Engineer: The starting design is a nanobody against a bacterial type II toxin-antitoxin system toxin of the RelE/ParE family.

Target: MTYRLEFTARSKAQLGKLPKNAQVRLAERIAALADDPRPPGSRKIKGHSDCYRIRWGDYRIVYTIVDKDLVVLVVCAGHRREVYERLASMEPTIRQLRREELD

Starting nanobody: QVQLVESGGGSVQAGGSLRLSCAASGVTSSTATMGWFRQAPGKQREFVAAINLVIDITYYADSVKGRFTITRDNAKNTMYLQMDSLKPEDTAVYYCNAKLFRSGGRKYDYWGQGTQVTVSS

Here is the predicted structure of the unmutated complex.
Amino acid sequence: MTYRLEFTARSKAQLGKLPKNAQVRLAERIAALADDPRPPGSRKIKGHSDCYRIRWGDYRIVYTIVDKDLVVLVVCAGHRREVYERLASMEPTIRQLRREELD
Amino acid sequence: QVQLVESGGGSVQAGGSLRLSCAASGVTSSTATMGWFRQAPGKQREFVAAINLVIDITYYADSVKGRFTITRDNAKNTMYLQMDSLKPEDTAVYYCNAKLFRSGGRKYDYWGQGTQVTVSS
Repeated sequence: MTYRLEFTARSKAQLGKLPKNAQVRLAERIAALADDPRPPGSRKIKGHSDCYRIRWGDYRIVYTIVDKDLVVLVVCAGHRREVYERLASMEPTIRQLRREELD
Repeated sequence: QVQLVESGGGSVQAGGSLRLSCAASGVTSSTATMGWFRQAPGKQREFVAAINLVIDITYYADSVKGRFTITRDNAKNTMYLQMDSLKPEDTAVYYCNAKLFRSGGRKYDYWGQGTQVTVSS
């Protein structure tokens, strides 16, 4: 079963601002999510609507999974010191996006 | 299975241009990178150019920057290498490559058969 990988405009812009080596390494890990959206190196983020994070070095990708539609939606990216503050500010937006995907 | 078929190779005089094509089949969302490598007789295979398909960023070897352009037509699953200002040093067999990344750290490399590019003085 293969998931579609989607990015919010904000997350794509955030990813593009990272150092090029981080972009490449995170992109490899994002690609692997199409095969398994909950790999051993992922962690579920408490308090957020079915959000998970994967990492490389000091950098993180936060994504949500919509199993009904077989979608992995990347919602933010950044340095570990910034990414969770970004996620907290996005929680209402993430809940809305998930409601639209789930019905 | 990913299958890659190159075309567009041939002979050209120095200063000329060629465009290589790589038709891909079996490509999935796990395909993170597509690119070109080349190998001249008696030399190691070397990187030429690549596209990261996840983030849409291109990369070039220093020896080809400004002369080569890699592009992709997503609708046709075809990647192109436009080679301008060709030099005799660009003479090699050019190989298309795809890299897939799956869960558990699994990595797969797929290669085309190669296409000959010959640049004469």

How does it sit?

Analyst: All three CDRs take part. Numbering each chain sequentially rather than by an antibody scheme, Ser29 in CDR1 rests on the target's strand residue Leu5. In CDR2, Val54 and Ile55 meet mostly nonpolar side chains, Tyr59 touches target Val24, and Asp56 pairs with target Lys12. CDR3 covers the target's acidic Glu28, Asp35 and Asp36, with a salt bridge from Arg106 to Asp35. The structures, and every verdict on whether binding rises, falls or holds, are computed rather than measured.

Engineer: What does p.Arg102Tyr do?

Analyst: It gives a better predicted binder and becomes the working design. Both side chains at this CDR3 position lie against target Asp35. The arginine forms no salt bridge there, so its charge may contribute little, while a flat ring could cover that surface with less flexibility to lose.

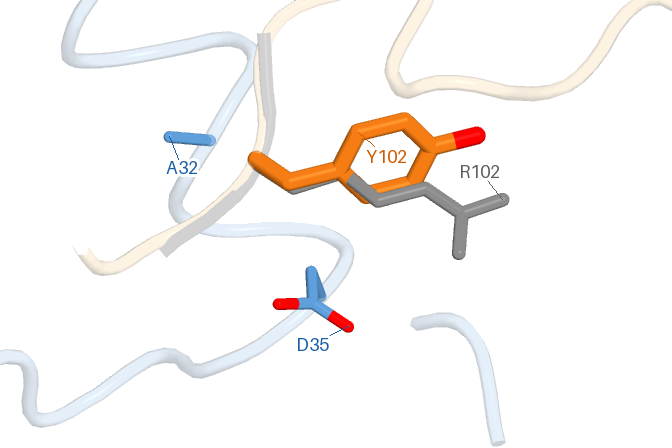
Binder p.Arg102Tyr beside target Ala32 and Asp35, with the old side chain gray, the new one orange and target residues blue. In every panel, a dashed line is a polar contact in that particular model; only those that persist from model to model count as bonds in the text.

Engineer: And p.Phe101Asn, next door?

Analyst: That is a poorer predicted binder, so Phe101 stays. Asparagine keeps contact with target Glu28 and adds a hydrogen bond to its backbone. Binder Lys107 gains a salt bridge to Glu28 but also approaches the like-charged target Arg25. The polar gains may not repay that repulsion and the shorter side chain.

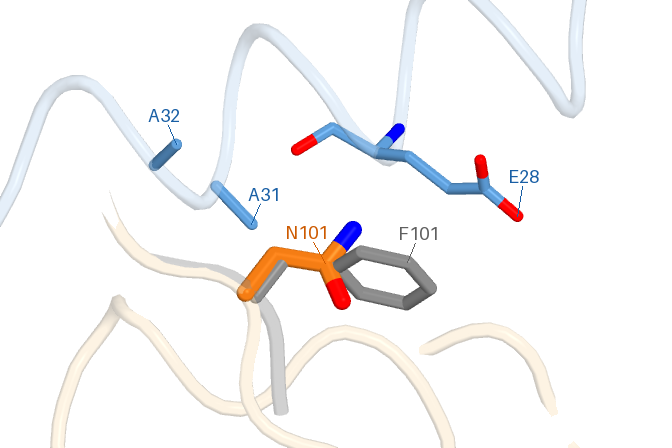
Binder p.Phe101Asn with target Glu28, Ala31 and Ala32.

Engineer: How does p.Ser103Trp fare?

Analyst: It is a far poorer predicted binder and is dropped. Ser103, in CDR3, hydrogen-bonds to target Asp35 through both backbone and side chain, and touches Asp36. With tryptophan, no reliable binding arrangement emerges. Losing the hydroxyl and forcing in a large ring probably both hurt.

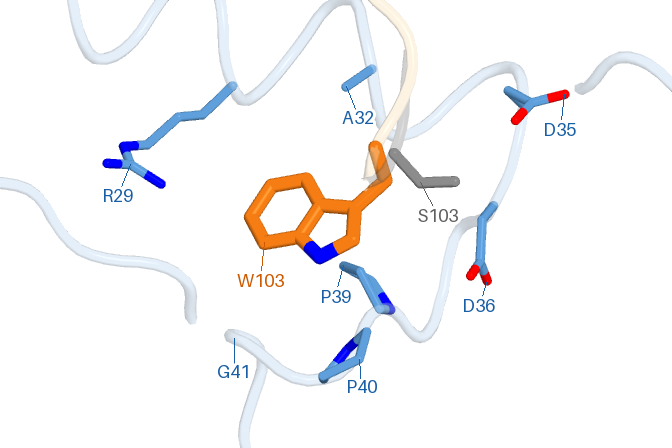
Binder p.Ser103Trp with target Asp35, Asp36 and their neighbours.

Engineer: What about p.Val54Ala in CDR2?

Analyst: The variant is a much poorer predicted binder, and Val54 stays. Valine nestles among target Phe7, Ala27, Ile30 and Ala31, whereas the alanine variant cannot be placed with confidence. A lone methyl likely leaves this hydrophobic patch underfilled.

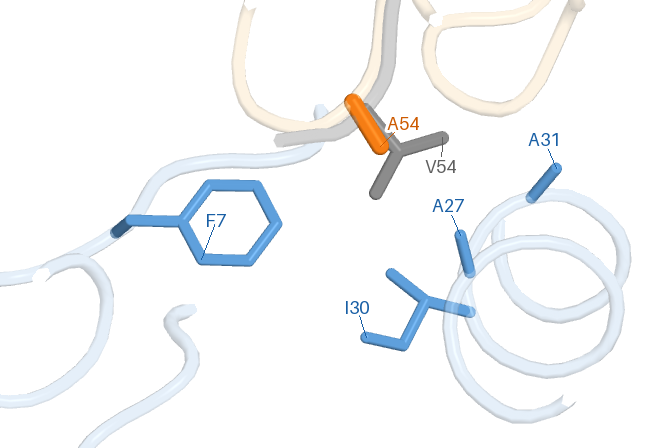
Binder p.Val54Ala, laid onto the earlier design's pose, with target Phe7, Ala27, Ile30 and Ala31.

Engineer: What happens with p.Ala32Leu/p.Val54Phe?

Analyst: Together they make a far poorer predicted binder, with no dependable pose, and neither is kept. Binder Ala32, in CDR1, only grazes target Ala27, Glu28 and Ala31, beside the patch Val54 occupies. Enlarging both may crowd that helix face, but the pair cannot show which substitution is responsible.

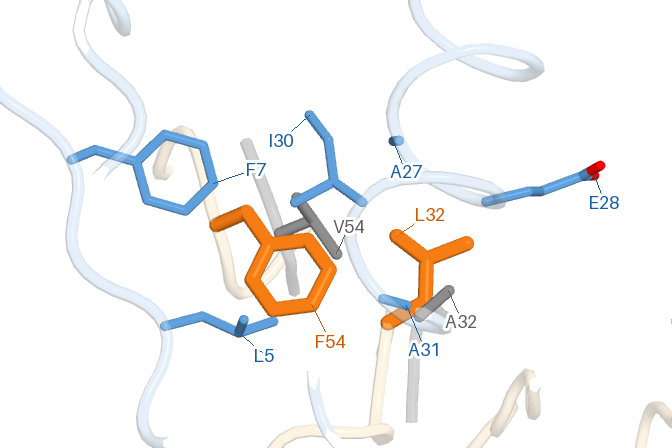
Binder p.Ala32Leu/p.Val54Phe with target Leu5, Phe7, Ala27, Glu28, Ile30 and Ala31.

Engineer: And p.Phe101Tyr?

Analyst: It is a comparable predicted binder, so the working design is unchanged. Tyrosine lies against target Glu28 as phenylalanine does, and its hydroxyl finds no evident partner.

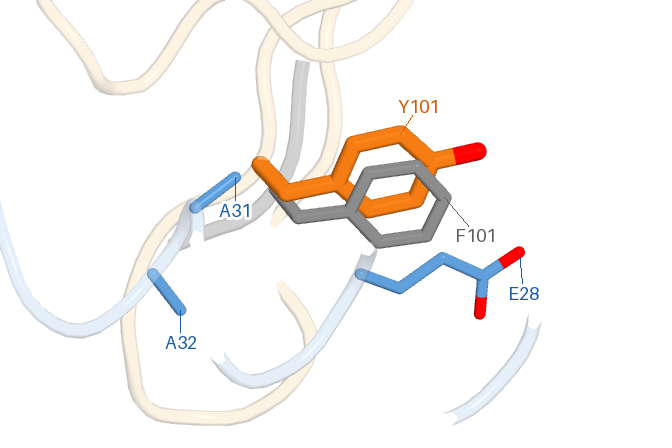
Binder p.Phe101Tyr with target Glu28, Ala31 and Ala32.

Engineer: What comes of p.Ser30His/p.Tyr59His?

Analyst: A better predicted binder, and both substitutions carry forward. In CDR1, Ser30 merely brushes the target, while His30 hydrogen-bonds to the backbone of target Ala31 and presses against Ala34 and Asp35. Binder Ser29 also gains a hydrogen bond to the backbone of target Tyr3. In CDR2, position 59 trades target Val24 for Lys20. Firmer CDR1 anchoring is a plausible reason, though this variant doesn't separate the two changes.

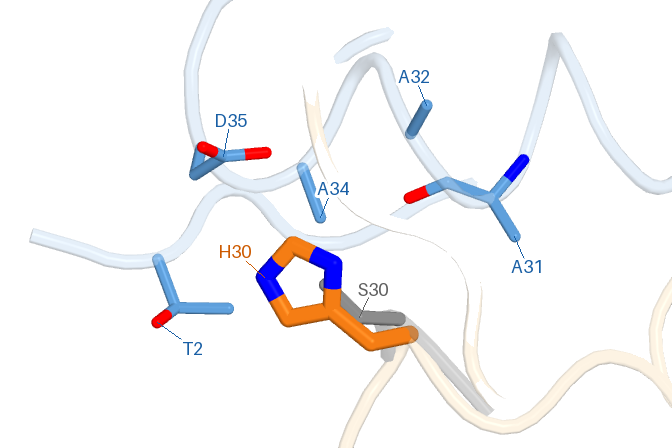
Binder p.Ser30His with target Thr2, Ala31, Ala32, Ala34 and Asp35.

Engineer: How does p.Ser103Trp do in this background?

Analyst: Again it is a far poorer predicted binder and is set aside. The working design holds target Asp35 through Ser103's hydrogen bonds, and without the serine the placement becomes uncertain. The histidines evidently don't compensate.

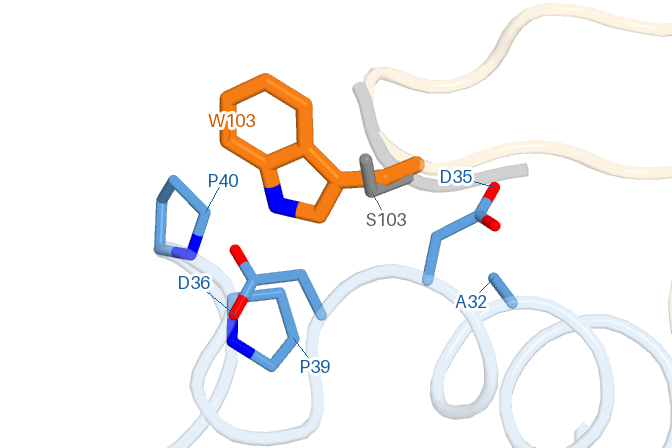
Binder p.Ser103Trp with target Ala32, Asp35, Asp36, Pro39 and Pro40.

Engineer: And p.His30Gly?

Analyst: Glycine makes a poorer predicted binder, so His30 remains. The hydrogen bond to target Ala31 goes, leaving only glancing contact with Ala31 and Ala34. Binder Ser29 also loses its hold on target Tyr3 and Leu5, which suggests that histidine helps position the surrounding loop.

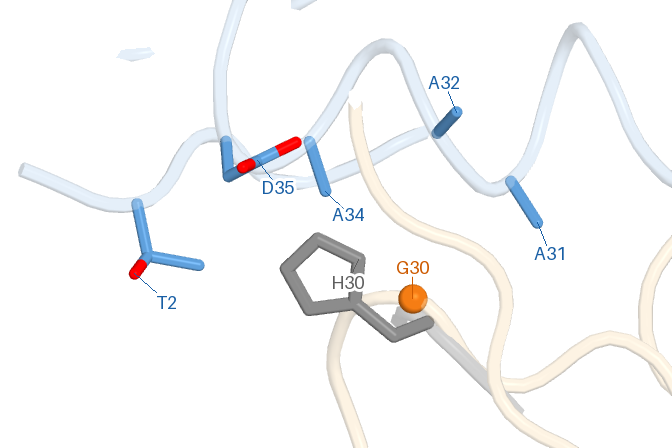
Binder p.His30Gly with target Thr2, Ala31, Ala32, Ala34 and Asp35.

Engineer: What does p.Ser29Thr give?

Analyst: A poorer predicted binder, which isn't kept. Threonine still touches target Leu5 and reaches Ala34, but the hydrogen bond to Tyr3 disappears, and binder Ile55 loses contact with target Leu15. The branched side chain may nudge the nanobody into a less snug fit.

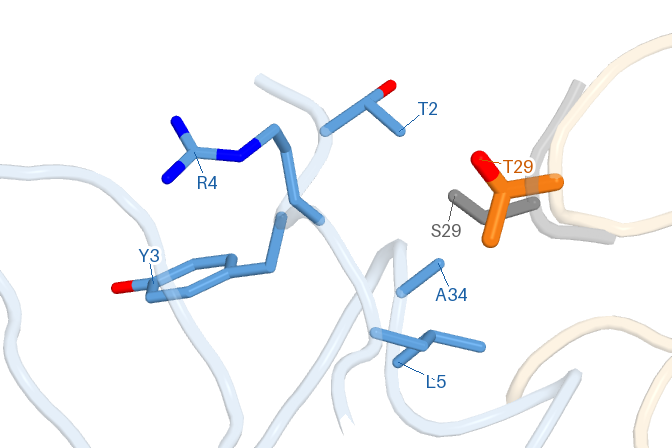
Binder p.Ser29Thr with target Thr2, Tyr3, Arg4, Leu5 and Ala34.

Engineer: How about p.Ala32Leu/p.Ser103Trp?

Analyst: This is a much poorer predicted binder with no trustworthy pose, and it is discarded. Binder Ala32 only skims target Ala31, while Ser103 bonds to target Asp35. Tryptophan alone is enough for such a drop, so we learn little about leucine.

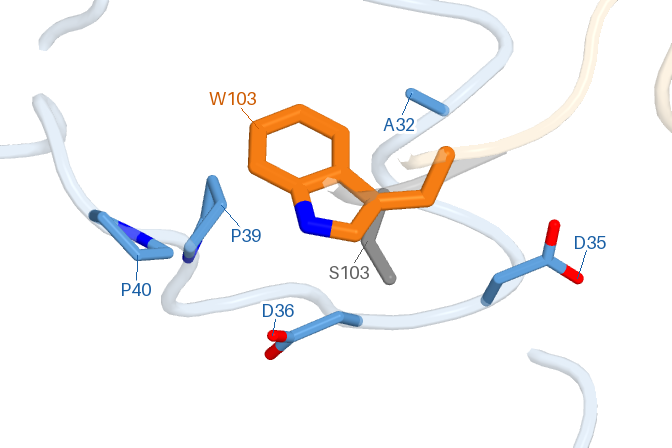
Binder p.Ser103Trp with target Ala32, Asp35, Asp36, Pro39 and Pro40.

Engineer: And p.Val54Phe/p.Ser103Trp?

Analyst: Also a far poorer predicted binder, so the working design stands. The pair replaces both the valine against target Phe7, Ala27 and Ile30 and the serine at Asp35, and no convincing complex results. Any effect of phenylalanine could be hidden by the tryptophan.

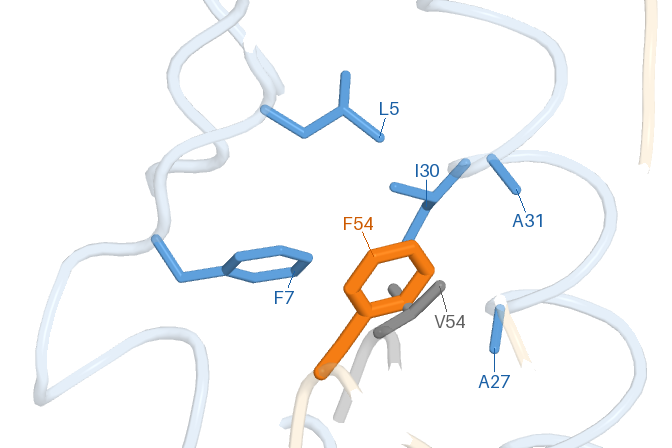
Binder p.Val54Phe with target Leu5, Phe7, Ala27, Ile30 and Ala31.

Engineer: What about p.His30Gly/p.Ser103Trp?

Analyst: The combination is a far poorer predicted binder and goes no further. It removes side chains that hydrogen-bond to target Ala31 and Asp35, leaving the pose unresolved. Each substitution is already unfavorable on its own.

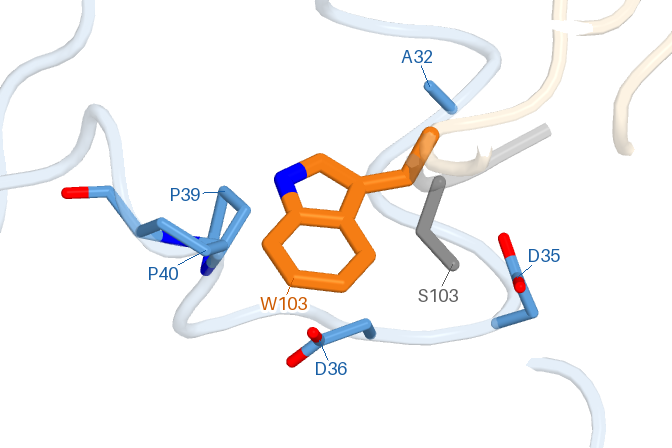
Binder p.Ser103Trp, laid onto the earlier design's pose, with target Ala32, Asp35, Asp36, Pro39 and Pro40.

Engineer: What does p.Leu100Lys do in CDR3?

Analyst: It yields a much poorer predicted binder, so Leu100 stays. Neither residue keeps steady contact with the target, yet binder Ser29 and His30 lose their hydrogen bonds to the target's backbone. Direct contacts don't explain this. Leucine may support the loops from within the nanobody, a role that suits a charged lysine badly.

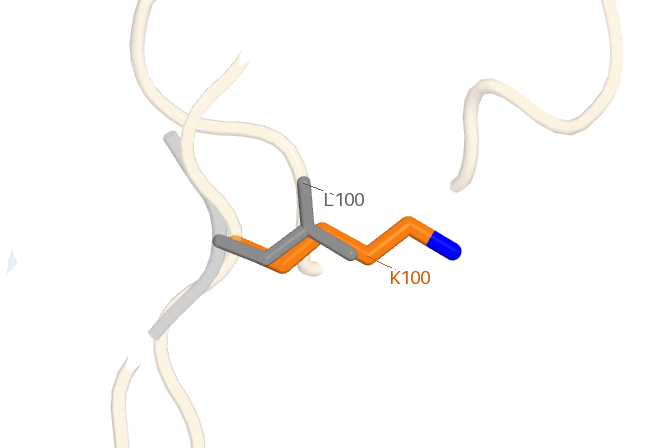
Binder p.Leu100Lys, with no target residue close enough to be drawn.

Engineer: And p.His30Ser/p.Phe101Tyr?

Analyst: That variant is a far poorer predicted binder, with no reliable placement, and is dropped. It gives up His30's hold on target Ala31, Ala34 and Asp35 and alters the ring against Glu28. Serine at 30 and tyrosine at 101 were tolerated together in an earlier background, so the contacts don't account for the size of the fall.

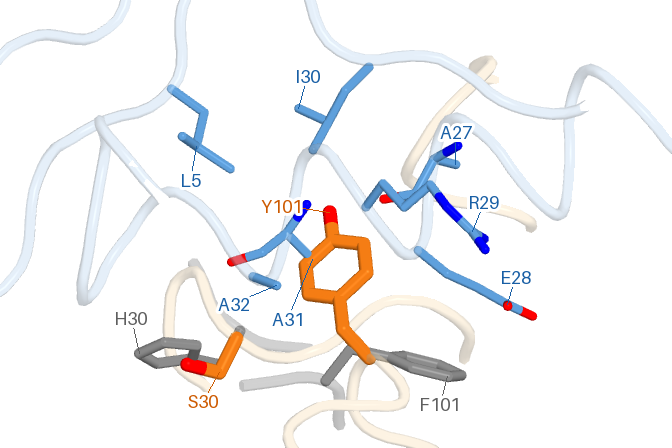
Binder p.His30Ser/p.Phe101Tyr, laid onto the earlier design's pose, with target Leu5 and Ala27 through Ala32.

Engineer: How does p.Asn52Ile/p.Phe101Gln compare?

Analyst: As a predicted binder it is about level, and it isn't adopted. In CDR2, Ile52 rests on target Gln23 and Val24, where asparagine made only faint contact, and Gln101 stays against target Glu28. Binder Ala32, Ile55 and Ile57 gain contact with target Glu28, Lys12 and Gly16, respectively. However, binder Val54 leaves target Ile30, Ile55 leaves Ala27, and Asp56 loses its salt bridge. Gains and losses seem to cancel.

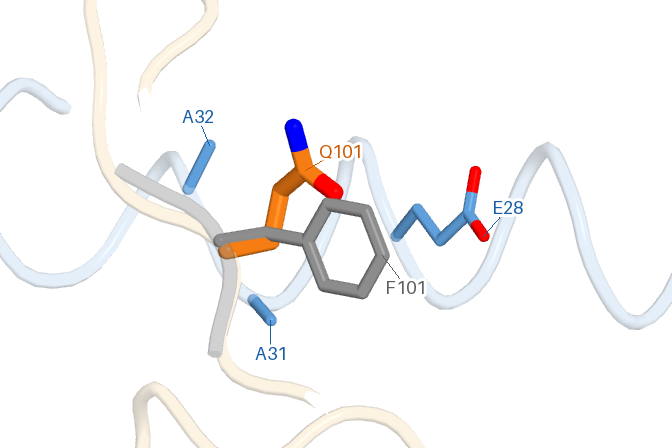
Binder p.Phe101Gln with target Glu28, Ala31 and Ala32.

Engineer: What about p.Ser29Pro/p.Val54Phe?

Analyst: It is a far better predicted binder and becomes the working design. Pro29 gives up the hydrogen bond to target Tyr3 and lies against Thr2 and Leu5. Phe54 keeps valine's contacts with target Phe7, Ala27 and Ile30 and extends to Leu5 and Ala31. Binder His59 adds target Val24, and Thr58 forms a backbone hydrogen bond to target Lys20. Binder Ile55 shifts from target Ala27 toward Lys12, whose salt bridge with Asp56 is lost.

Proline may stiffen CDR1 while the ring fills the hydrophobic patch, though neither is tested alone. The earlier Phe54 variants may have suffered from their partner substitutions or from lacking proline.

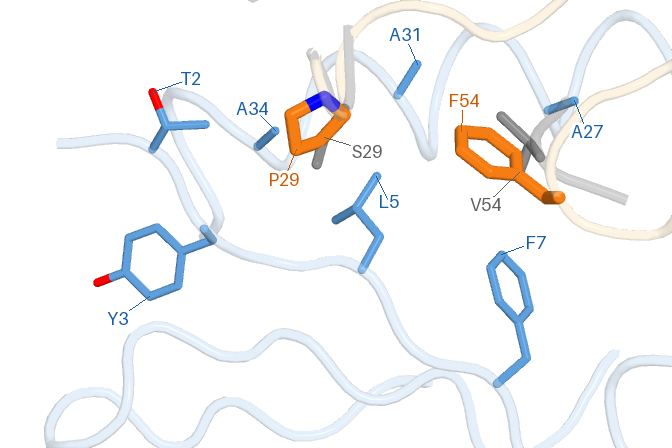
Binder p.Ser29Pro/p.Val54Phe with target Thr2, Tyr3, Leu5, Phe7, Ala27, Ala31 and Ala34.

Engineer: And p.His59Tyr?

Analyst: Restoring tyrosine gives a better predicted binder, and it is kept. It retains contact with target Lys20 and Val24 and adds a hydrogen bond to Gln23, probably thanks to its longer reach. Binder Ala32 settles against target Ala27, while Thr58 loses its bond to Lys20. This hints that His30 drove the earlier paired gain, although the background has since changed.

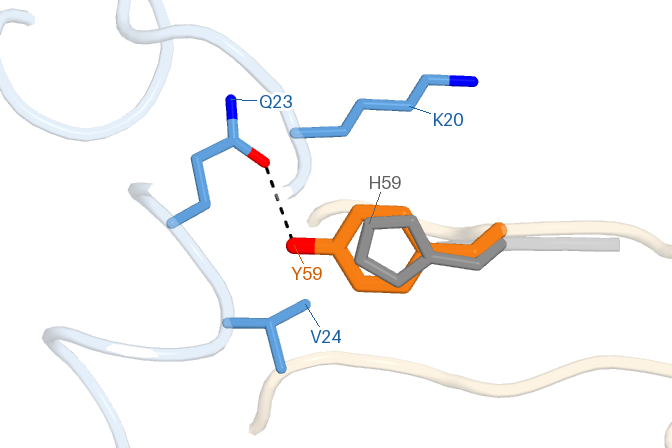
Binder p.His59Tyr with target Lys20, Gln23 and Val24.

Engineer: Which design comes out best overall?

Analyst: That last one, a far better predicted binder than the start, with a confidently modelled interface. It carries p.Ser29Pro/p.Ser30His/p.Val54Phe/p.Arg102Tyr.

Final nanobody: QVQLVESGGGSVQAGGSLRLSCAASGVTPHTATMGWFRQAPGKQREFVAAINLFIDITYYADSVKGRFTITRDNAKNTMYLQMDSLKPEDTAVYYCNAKLFYSGGRKYDYWGQGTQVTVSS

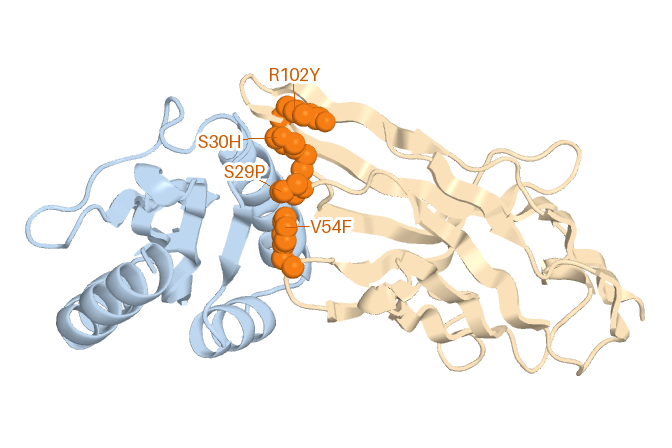
The whole final complex, with the target pale blue, the binder pale orange and side chains that differ from the start as orange spheres.

Engineer: So what does this target want from a binder?

Analyst: The predictions favor hydrophobic cover over target Leu5, Phe7, Ala27, Ile30 and Ala31, supplied by binder Phe54 together with Pro29 at the edge. Alongside, binder Ile55 covers target Lys12, Leu15 and Gln23, and Tyr59 offers both a ring and a hydroxyl to the helical surface from Lys20 to Val24.

Around target Asp35, they favor a small hydrogen-bonding serine at binder position 103, tyrosine at 102 and a histidine at 30 that can reach the target's backbone, with Arg106 providing a salt bridge throughout. Against target Glu28, position 101 suits an aromatic ring, though glutamine is tolerated alongside Ile52.

They disfavor tryptophan at 103, alanine at 54, glycine at 30, threonine at 29 and asparagine at 101. Leucine at 32 is suspect but never isolated. Binder Leu100 is best kept hydrophobic, since lysine there sharply lowers predicted binding without any steady contact with the target.